Mutating an antibody Fv against stage II sporulation protein AA

The target is stage II sporulation protein AA, the anti-sigma F factor antagonist of Bacillaceae.

Target sequence: MFTYDINVESPDKATVLFSGDIDIDGTEIMAEEIPSKLHGYDKIEFNFKGVYFLDSTGIGLFMKLVEQVKEQGIEVSITNINEDVNELFELLQIPKILGEDLFQ

Starting Fv, numbered sequentially along each chain: VH: EVQLVQSGAEVKEPGSSVKVSCKASGGPFGSTLISWVRQAPGQGLEWMGVIFIFIGLANYAQKFQGRVTITADESTTTVYMELSSLRSDDTALYYCARLNLFKRGGKRFTLRLDPWGQGTLVTVSS VL: AIRMTQSPSSLSASVGDRVTITCRASQSVKRYLNWYQQKPGKAPKVLIYGASSRKSGVPSRFSGSGSGTDFTLTISRLQPEDFATYYCQQFITFELSFGGGTKVEIK

In silico complex, binder last:
Amino acid sequence: MFTYDINVESPDKATVLFSGDIDIDGTEIMAEEIPSKLHGYDKIEFNFKGVYFLDSTGIGLFMKLVEQVKEQGIEVSITNINEDVNELFELLQIPKILGEDLFQ
Amino acid sequence: EVQLVQSGAEVKEPGSSVKVSCKASGGPFGSTLISWVRQAPGQGLEWMGVIFIFIGLANYAQKFQGRVTITADESTTTVYMELSSLRSDDTALYYCARLNLFKRGGKRFTLRLDPWGQGTLVTVSS
Amino acid sequence: AIRMTQSPSSLSASVGDRVTITCRASQSVKRYLNWYQQKPGKAPKVLIYGASSRKSGVPSRFSGSGSGTDFTLTISRLQPEDFATYYCQQFITFELSFGGGTKVEIK
Repeated sequence: MFTYDINVESPDKATVLFSGDIDIDGTEIMAEEIPSKLHGYDKIEFNFKGVYFLDSTGIGLFMKLVEQVKEQGIEVSITNINEDVNELFELLQIPKILGEDLFQ
Repeated sequence: EVQLVQSGAEVKEPGSSVKVSCKASGGPFGSTLISWVRQAPGQGLEWMGVIFIFIGLANYAQKFQGRVTITADESTTTVYMELSSLRSDDTALYYCARLNLFKRGGKRFTLRLDPWGQGTLVTVSS
Repeated sequence: AIRMTQSPSSLSASVGDRVTITCRASQSVKRYLNWYQQKPGKAPKVLIYGASSRKSGVPSRFSGSGSGTDFTLTISRLQPEDFATYYCQQFITFELSFGGGTKVEIK
């Protein structure tokens, strides 16, 4: 049930839209498919509009994806986190770990 | 299910460091959050910090910031806790424990320390 | 860190007694509170999570209640294997914290 779409906003920006719960079932998508498609952009938005829960594995997968993209010198933003996911992220201090300025 | 086996007891001199290991088995290592908790003789439980194994990043309780380092080795599925500048009041039983996060009906979650390792006694001689 | 205050620090009771242990948080922790049991020489184990949910395998004589700042753990009919130390623990903030513990001893 976990899926994603990549919307190219401009030649230098894309949005990755997540849908469904992020857990171990998303490993191949998060570790291989998405990174393979995020070359040549200056900016990436990770959009959580369709995400209602992440477990420990899902959090780890997403955090690793963000760091991989940042290591390429790409500007990252994280958007549309709902109240339930935000409570989880605040509990585990995810914005402090990844960078508060990424969360919009 | 997940099992945590810790290294053996240690006797240390004041001013030295100790590095305690915690080997995880029976589950995906990278998805595991491991906390360290200590218990001085006759005292209660004191949380020290947690590591997010998948990304290799750790956060610490304010009391231990600057003296504790928690690391992970994915190839051996082992987490380490190193405490430096030891003093006599660091004598304690040191536990690793999985910080377990899972979904409860709807969009709710729960978080608990389960399971625990067997504990490692660190004695700092005076 | 959020301060967790348990009372009493120890108590003596007989097999069959009803035992009540309290835990007070310095600020609201909602229902983000766990109870652990620790027997001598053993690691703690989870009894109650989320204030009132029993972990699988925990006998029904253990119950948890409360929300906000005030919580209780109740043992309705104390058994010989229940003589142990009990800890509350909040998880509303990243920096987890435990209560000071309540030692339940045989009278």

All structures and binding effects described here come from computation, not from experiment.

In the first round, the starting design serves as the reference. Given VH Ser31Ala, the binder is predicted to engage the target as before. The CDR-H1 serine packs against target Thr57, whereas alanine makes no lasting contact, so this small contact appears dispensable.

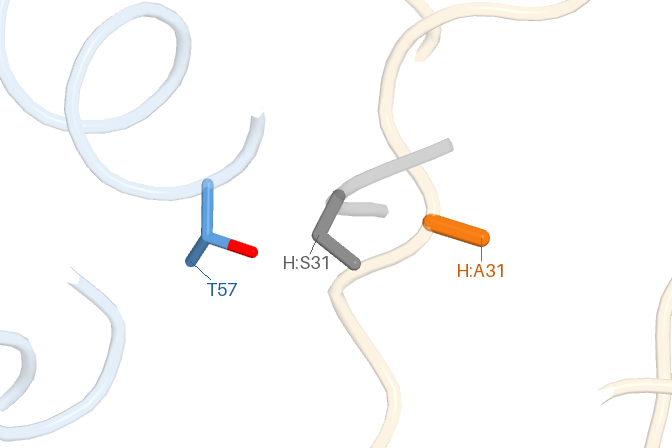
VH Ser31Ala beside target Thr57, with the old side chain gray, the new one orange and target residues blue. Dashes in these pictures mark polar contacts in a single prediction; a bond that most other predictions lack is treated as absent in the text.

With VH Leu101Asp/Phe109Val, both in CDR-H3, the binder is predicted to rank below the reference. VH Leu101 lies against target Asp55, Ser56 and Leu88. Aspartate gains hydrogen bonds to target Ser56, but leaves Leu88 and brings a negative charge close to Asp55. Valine loses the phenylalanine's packing on target Phe53, Leu88 and Leu91, and the salt bridge from VL Lys30 to target Glu87 also disappears. Charge repulsion and lost hydrophobic contact could each contribute.

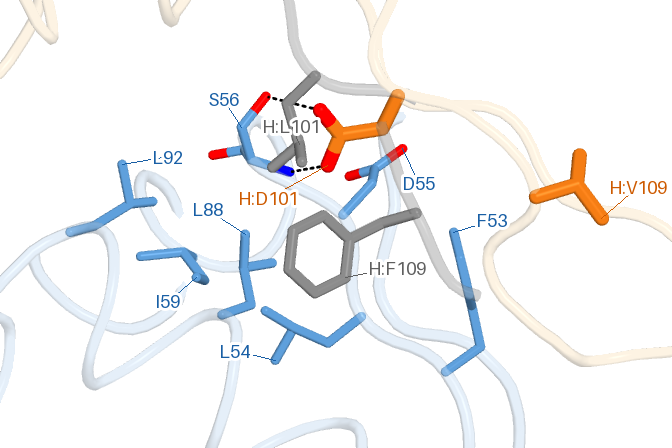
VH Leu101Asp/Phe109Val with target Phe53, Asp55, Ser56 and Leu88.

The VH Leu101Tyr/Phe102Tyr form is expected to grip the target less tightly. VH Tyr101 keeps target Asp55 and Leu88 but loses Ser56, while either ring at VH 102 only grazes target Phe53. A bulky aromatic may fit position 101 poorly, although the mutations are not separated.

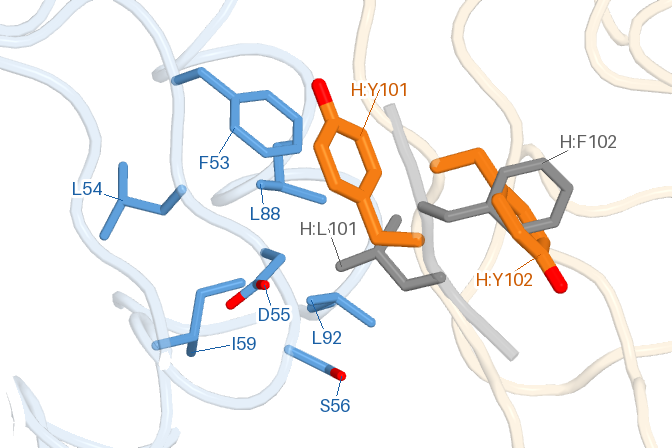
VH Leu101Tyr/Phe102Tyr with target Phe53, Asp55, Ser56 and Leu88.

If VH Ile55Met is applied, predicted binding stays flat. The longer CDR-H2 side chain keeps its contact with target Met63 and reaches Glu67 on the same helix. An additional contact need not bring an advantage.

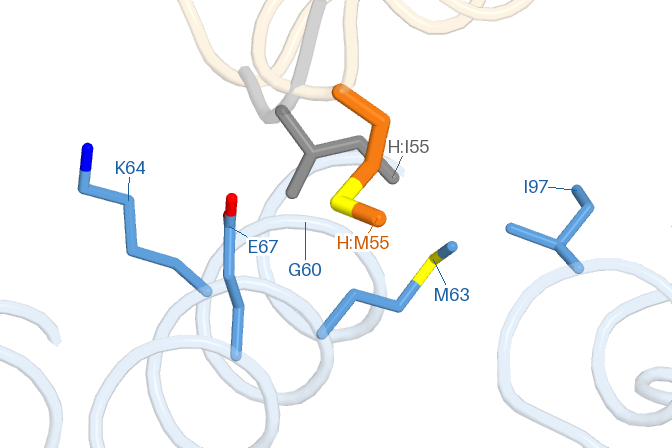
VH Ile55Met with target Met63 and Glu67.

For VH Ser31Asn/Lys107Leu, the result is that computed binding holds steady. Asparagine meets target Thr57 as serine does. In CDR-H3, leucine retains the lysine's contact with target Tyr52 but not with Asp84, suggesting that a positive charge is unnecessary here.

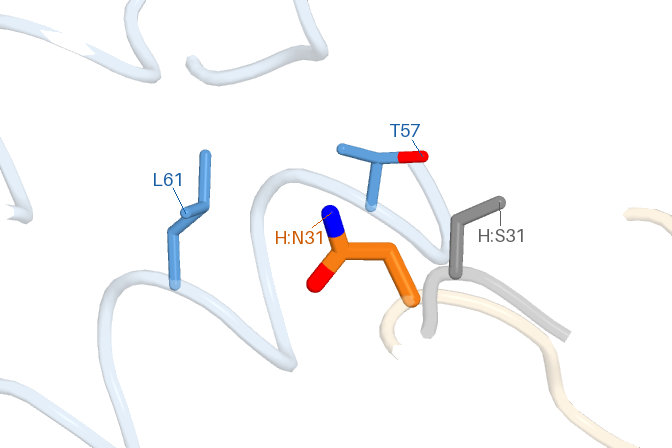
VH Ser31Asn with target Thr57 and Leu61.

VH Ile55Phe/VL Phe91Asn leaves the modelled hold on the target far looser. In the reference, VH Ile55 rests on target Met63, and VL Phe91 in CDR-L3 just brushes target Leu91. The variant cannot be placed reliably, so no new contacts can be read. The added ring might crowd the target helix, or the lost ring might have supported the binder's own loops.

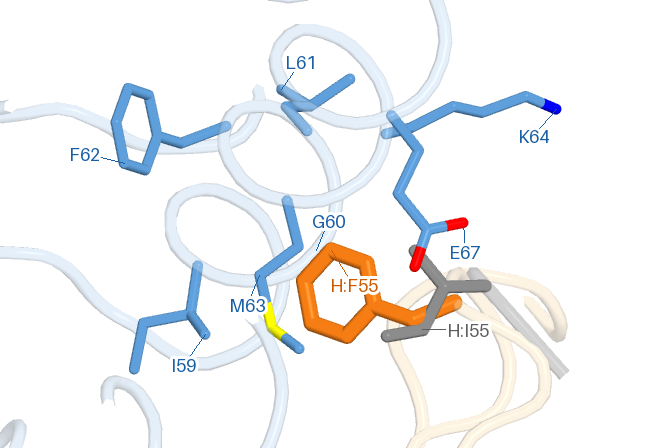
VH Ile55Phe, with the variant laid onto the earlier design's pose, near target Gly60, Met63 and Lys64.

Carrying VH Leu101Pro, the binder is predicted to engage the target less readily. Again no dependable pose emerges. Proline restricts the backbone, lacks an amide hydrogen and has less reach than leucine, any of which could disturb the fit against target Asp55, Ser56 and Leu88.

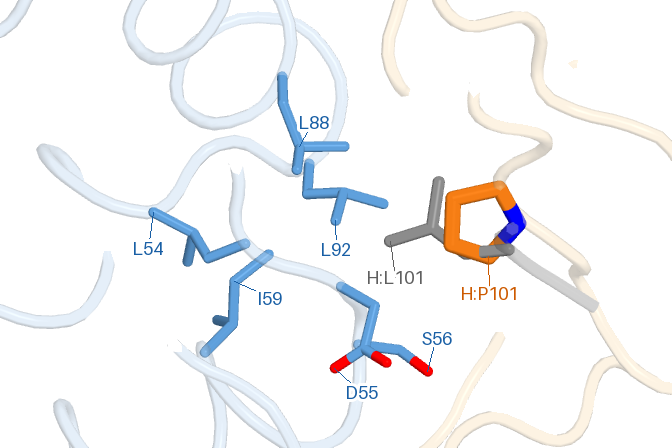
VH Leu101Pro with target Asp55, Ser56 and Leu88.

With VH Lys107Pro, the predicted ranking is level with the reference. Proline keeps target Asp84 and gives up Tyr52. Elsewhere, VH Thr32 gains hydrogen bonds to the backbone of target Ser56 and Thr57, while VH Ser31 leaves target Thr57 and VH Phe52 leaves target Leu92. The cost of proline evidently depends on its place in the loop.

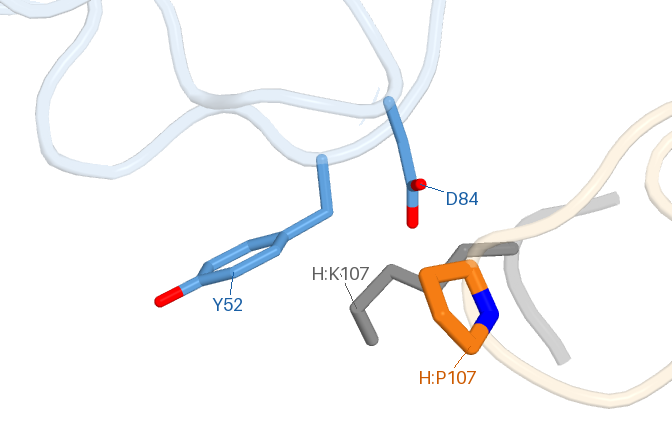
VH Lys107Pro with target Tyr52 and Asp84.

The VH Leu33Ile/VL Tyr32Lys form is expected to grip just as tightly. In CDR-H1, isoleucine packs on target Ser56, which leucine hardly reaches. In CDR-L1, lysine replaces the tyrosine's hydrogen bond and packing against target Glu87 with a salt bridge. Either kind of polar partner seems acceptable to this glutamate.

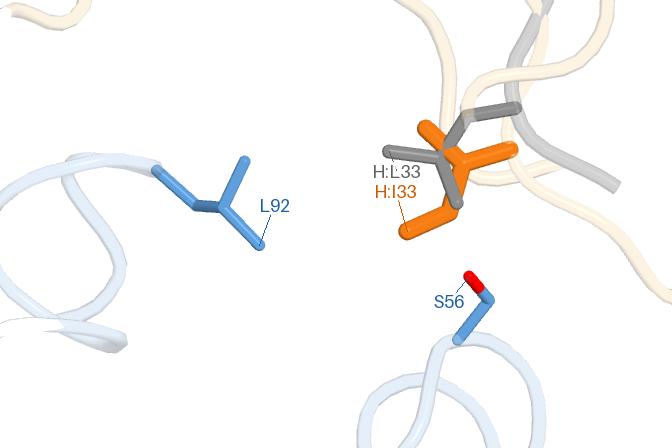
VH Leu33Ile with target Ser56 and Leu92.

If VH Lys107Arg is introduced, computed binding stays about the same. Arginine preserves the charge and touches target Tyr52, though no longer Asp84. With leucine, proline and arginine all tolerated, this position appears to contribute little specificity.

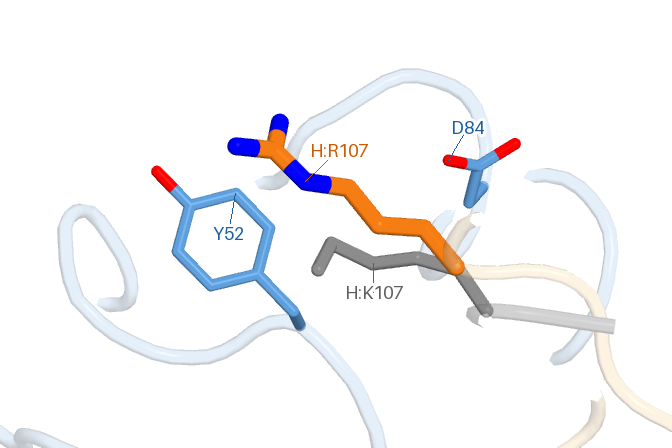
VH Lys107Arg with target Tyr52 and Asp84.

For VH Leu111Met, the prediction is that binding deteriorates. Both CDR-H3 side chains pack on target Leu91, and VH Phe109 even gains contact with target Glu87. The contacts do not explain the decline, although methionine's greater flexibility is a possible cost.

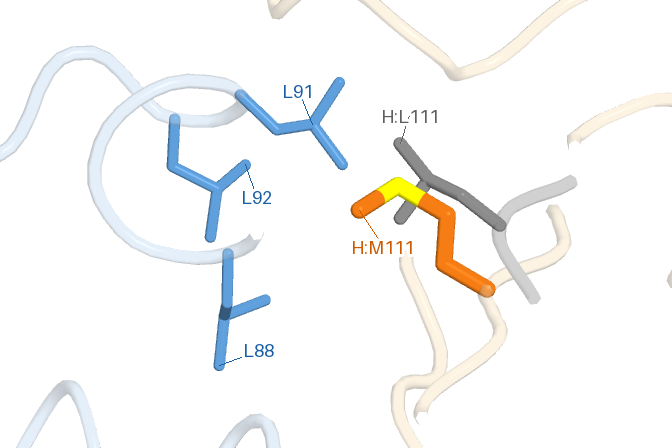
VH Leu111Met with target Leu88, Leu91 and Leu92.

VH Phe54His/Leu101Ile leaves the predicted hold tighter. Histidine in CDR-H2 lies against target Gly60 and Lys64, just as phenylalanine does. Isoleucine keeps all the leucine's partners, adds target Leu92, and uses its backbone to hydrogen-bond with both the backbone and side chain of target Ser56. Branching near the backbone may seat the loop better while preserving hydrophobic packing. The contacts point toward VH Ile101, but neither mutation is tested alone. Both are carried into the new reference.

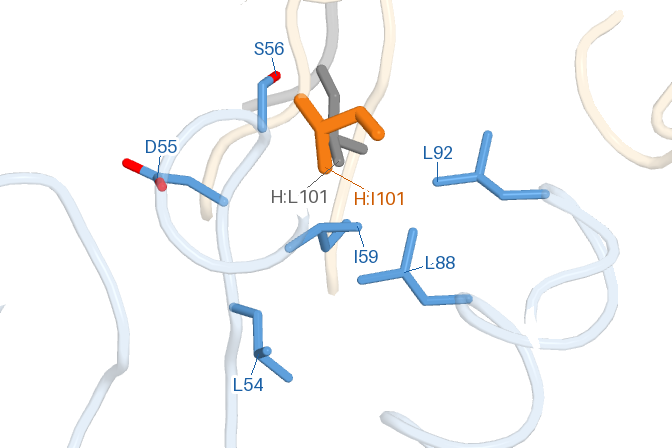
VH Leu101Ile with target Asp55, Ser56, Leu88 and Leu92.

Bearing VH Leu33His/Arg98Lys, the binder is predicted to engage the target less readily. VH Leu33 now packs on target Ser56 and Leu92; histidine hydrogen-bonds to the Ser56 backbone but loses Leu92. Lysine at the base of CDR-H3 drops the arginine's faint contact with target Thr57. The new hydrogen bond may not repay the lost packing, or the arginine may help shape its loop.

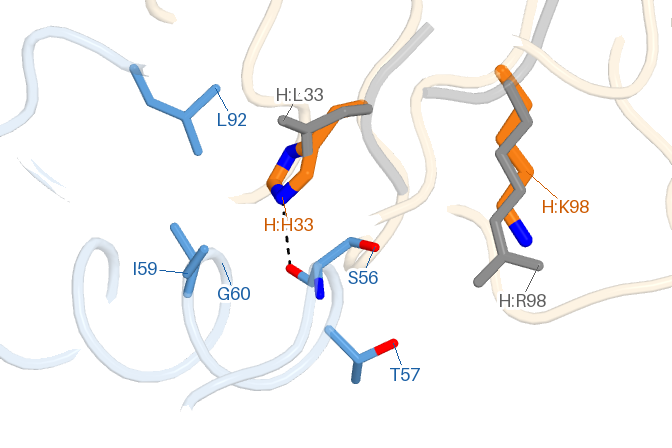
VH Leu33His/Arg98Lys with target Ser56, Thr57 and Leu92.

With VH Phe109Ala/VL Phe94Tyr, the binder is expected to rank below the reference. Alanine retains only target Glu87, giving up Phe53, Leu88 and Leu91, whereas the CDR-L3 tyrosine still packs on target Gln93. Nearby contacts shift, and VH Lys103 loses its salt bridge to target Asp21. Both variants that shrink VH Phe109 fare worse, suggesting that its ring matters, though each carries a second mutation.

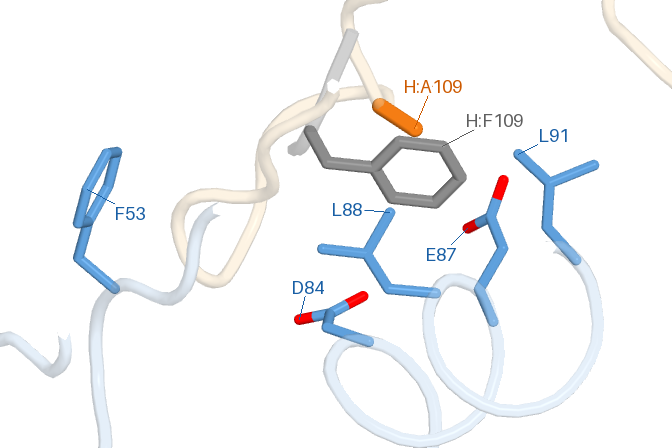
VH Phe109Ala with target Phe53, Glu87, Leu88 and Leu91.

The VH Lys103Tyr form is predicted to grip more tightly. Lysine forms a salt bridge with target Asp21 and packs on Phe53. Tyrosine instead packs on target Leu54, Asp84 and Val85, hydrogen-bonds to Asn82, and pairs its backbone with that of Leu54. The loop's other contacts rearrange: VH Gly105 bonds backbone to backbone with target Tyr52, and VH Phe102 takes over target Phe53 from VH Phe109. An aromatic anchor between the target's strand and helix, together with backbone pairing, plausibly outweighs the salt bridge. This single mutation joins the reference.

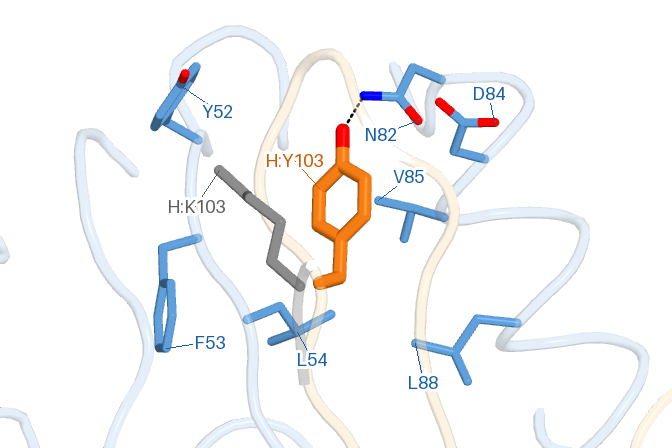
VH Lys103Tyr, with the old binder laid onto the new pose, among target Leu54, Asn82, Asp84 and Val85.

If VH Leu57Phe/Phe102Arg is applied, predicted binding goes up. The CDR-H2 phenylalanine packs on target Ile97, as leucine does, and arginine succeeds phenylalanine against target Phe53. A larger hydrophobic surface or a cation meeting an aromatic ring could help, but unchanged partners leave the cause unresolved. Both mutations are retained in the reference.

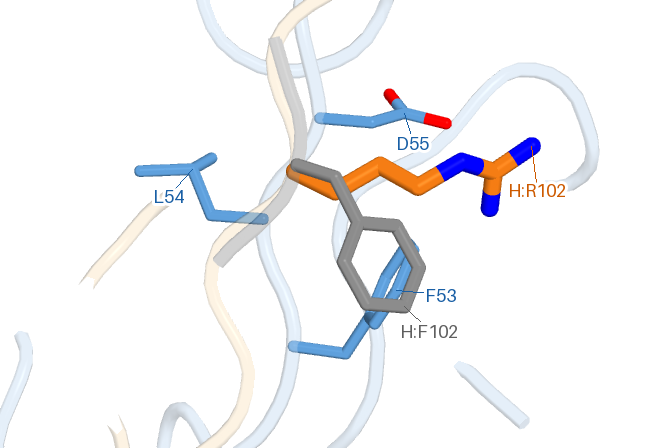
VH Phe102Arg with target Phe53, Leu54 and Asp55.

For VH Gly105Pro, the outcome is that modelled binding deteriorates. Proline packs on target Tyr52, but the glycine's backbone hydrogen bond to that residue is lost. The missing amide hydrogen or a stiffer loop probably accounts for this, and the reference keeps glycine.

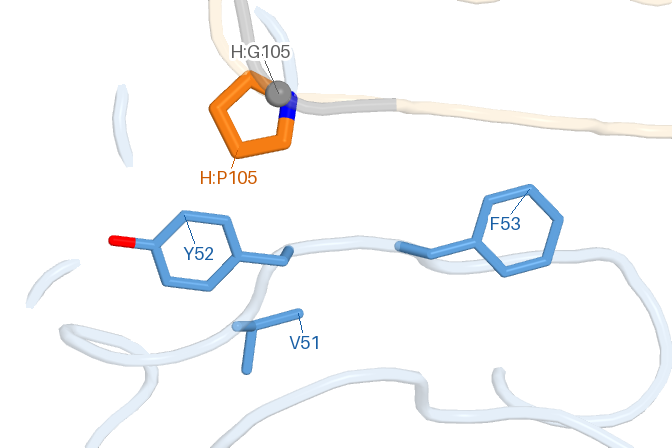
VH Gly105Pro with target Tyr52 and Phe53.

The best design overall carries VH Phe54His/Leu57Phe/Leu101Ile/Phe102Arg/Lys103Tyr with an unchanged VL. It is predicted to bind far better than the start, and its interface is modelled with confidence.

Final sequence: VH: EVQLVQSGAEVKEPGSSVKVSCKASGGPFGSTLISWVRQAPGQGLEWMGVIFIHIGFANYAQKFQGRVTITADESTTTVYMELSSLRSDDTALYYCARLNIRYRGGKRFTLRLDPWGQGTLVTVSS VL: AIRMTQSPSSLSASVGDRVTITCRASQSVKRYLNWYQQKPGKAPKVLIYGASSRKSGVPSRFSGSGSGTDFTLTISRLQPEDFATYYCQQFITFELSFGGGTKVEIK

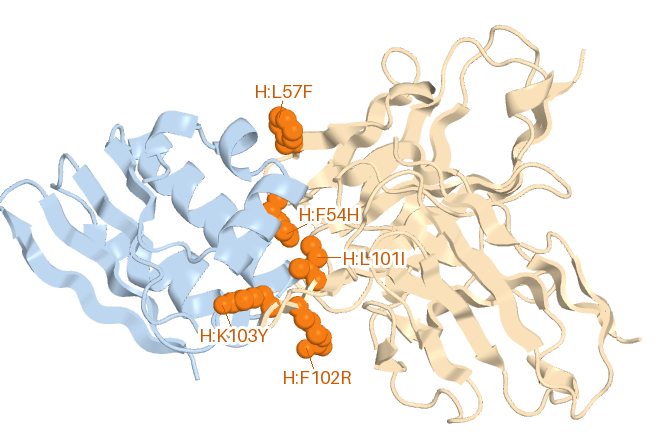
The whole final complex, with the target pale blue, the binder pale orange and side chains that differ from the start as orange spheres.

For this target, the predictions favor a CDR-H3 that combines backbone hydrogen bonds with hydrophobic packing. They support a branched aliphatic residue at VH 101, ideally isoleucine, against target Ser56, Ile59, Leu88 and Leu92; tyrosine at VH 103 beside target Leu54, Asn82 and Val85; and glycine at VH 105 to pair with target Tyr52. A large ring at VH 109 covers target Leu88 and Leu91, and leucine is preferred to methionine at VH 111. Around this core, the favored design places hydrophobic VH residues 52, 55 and 57 against target Met63 and Ile97, VH Arg102 on target Phe53, and VH Arg108, VL Lys30 and VL Tyr32 as charged or polar partners for target Glu87. VH 31 and 107 tolerate variation.

The predictions disfavor proline at VH 101 or 105. On the less certain evidence of paired mutations, they also argue against aspartate or tyrosine at VH 101, small residues at VH 109, VH Leu33His/Arg98Lys, and especially VH Ile55Phe/VL Phe91Asn.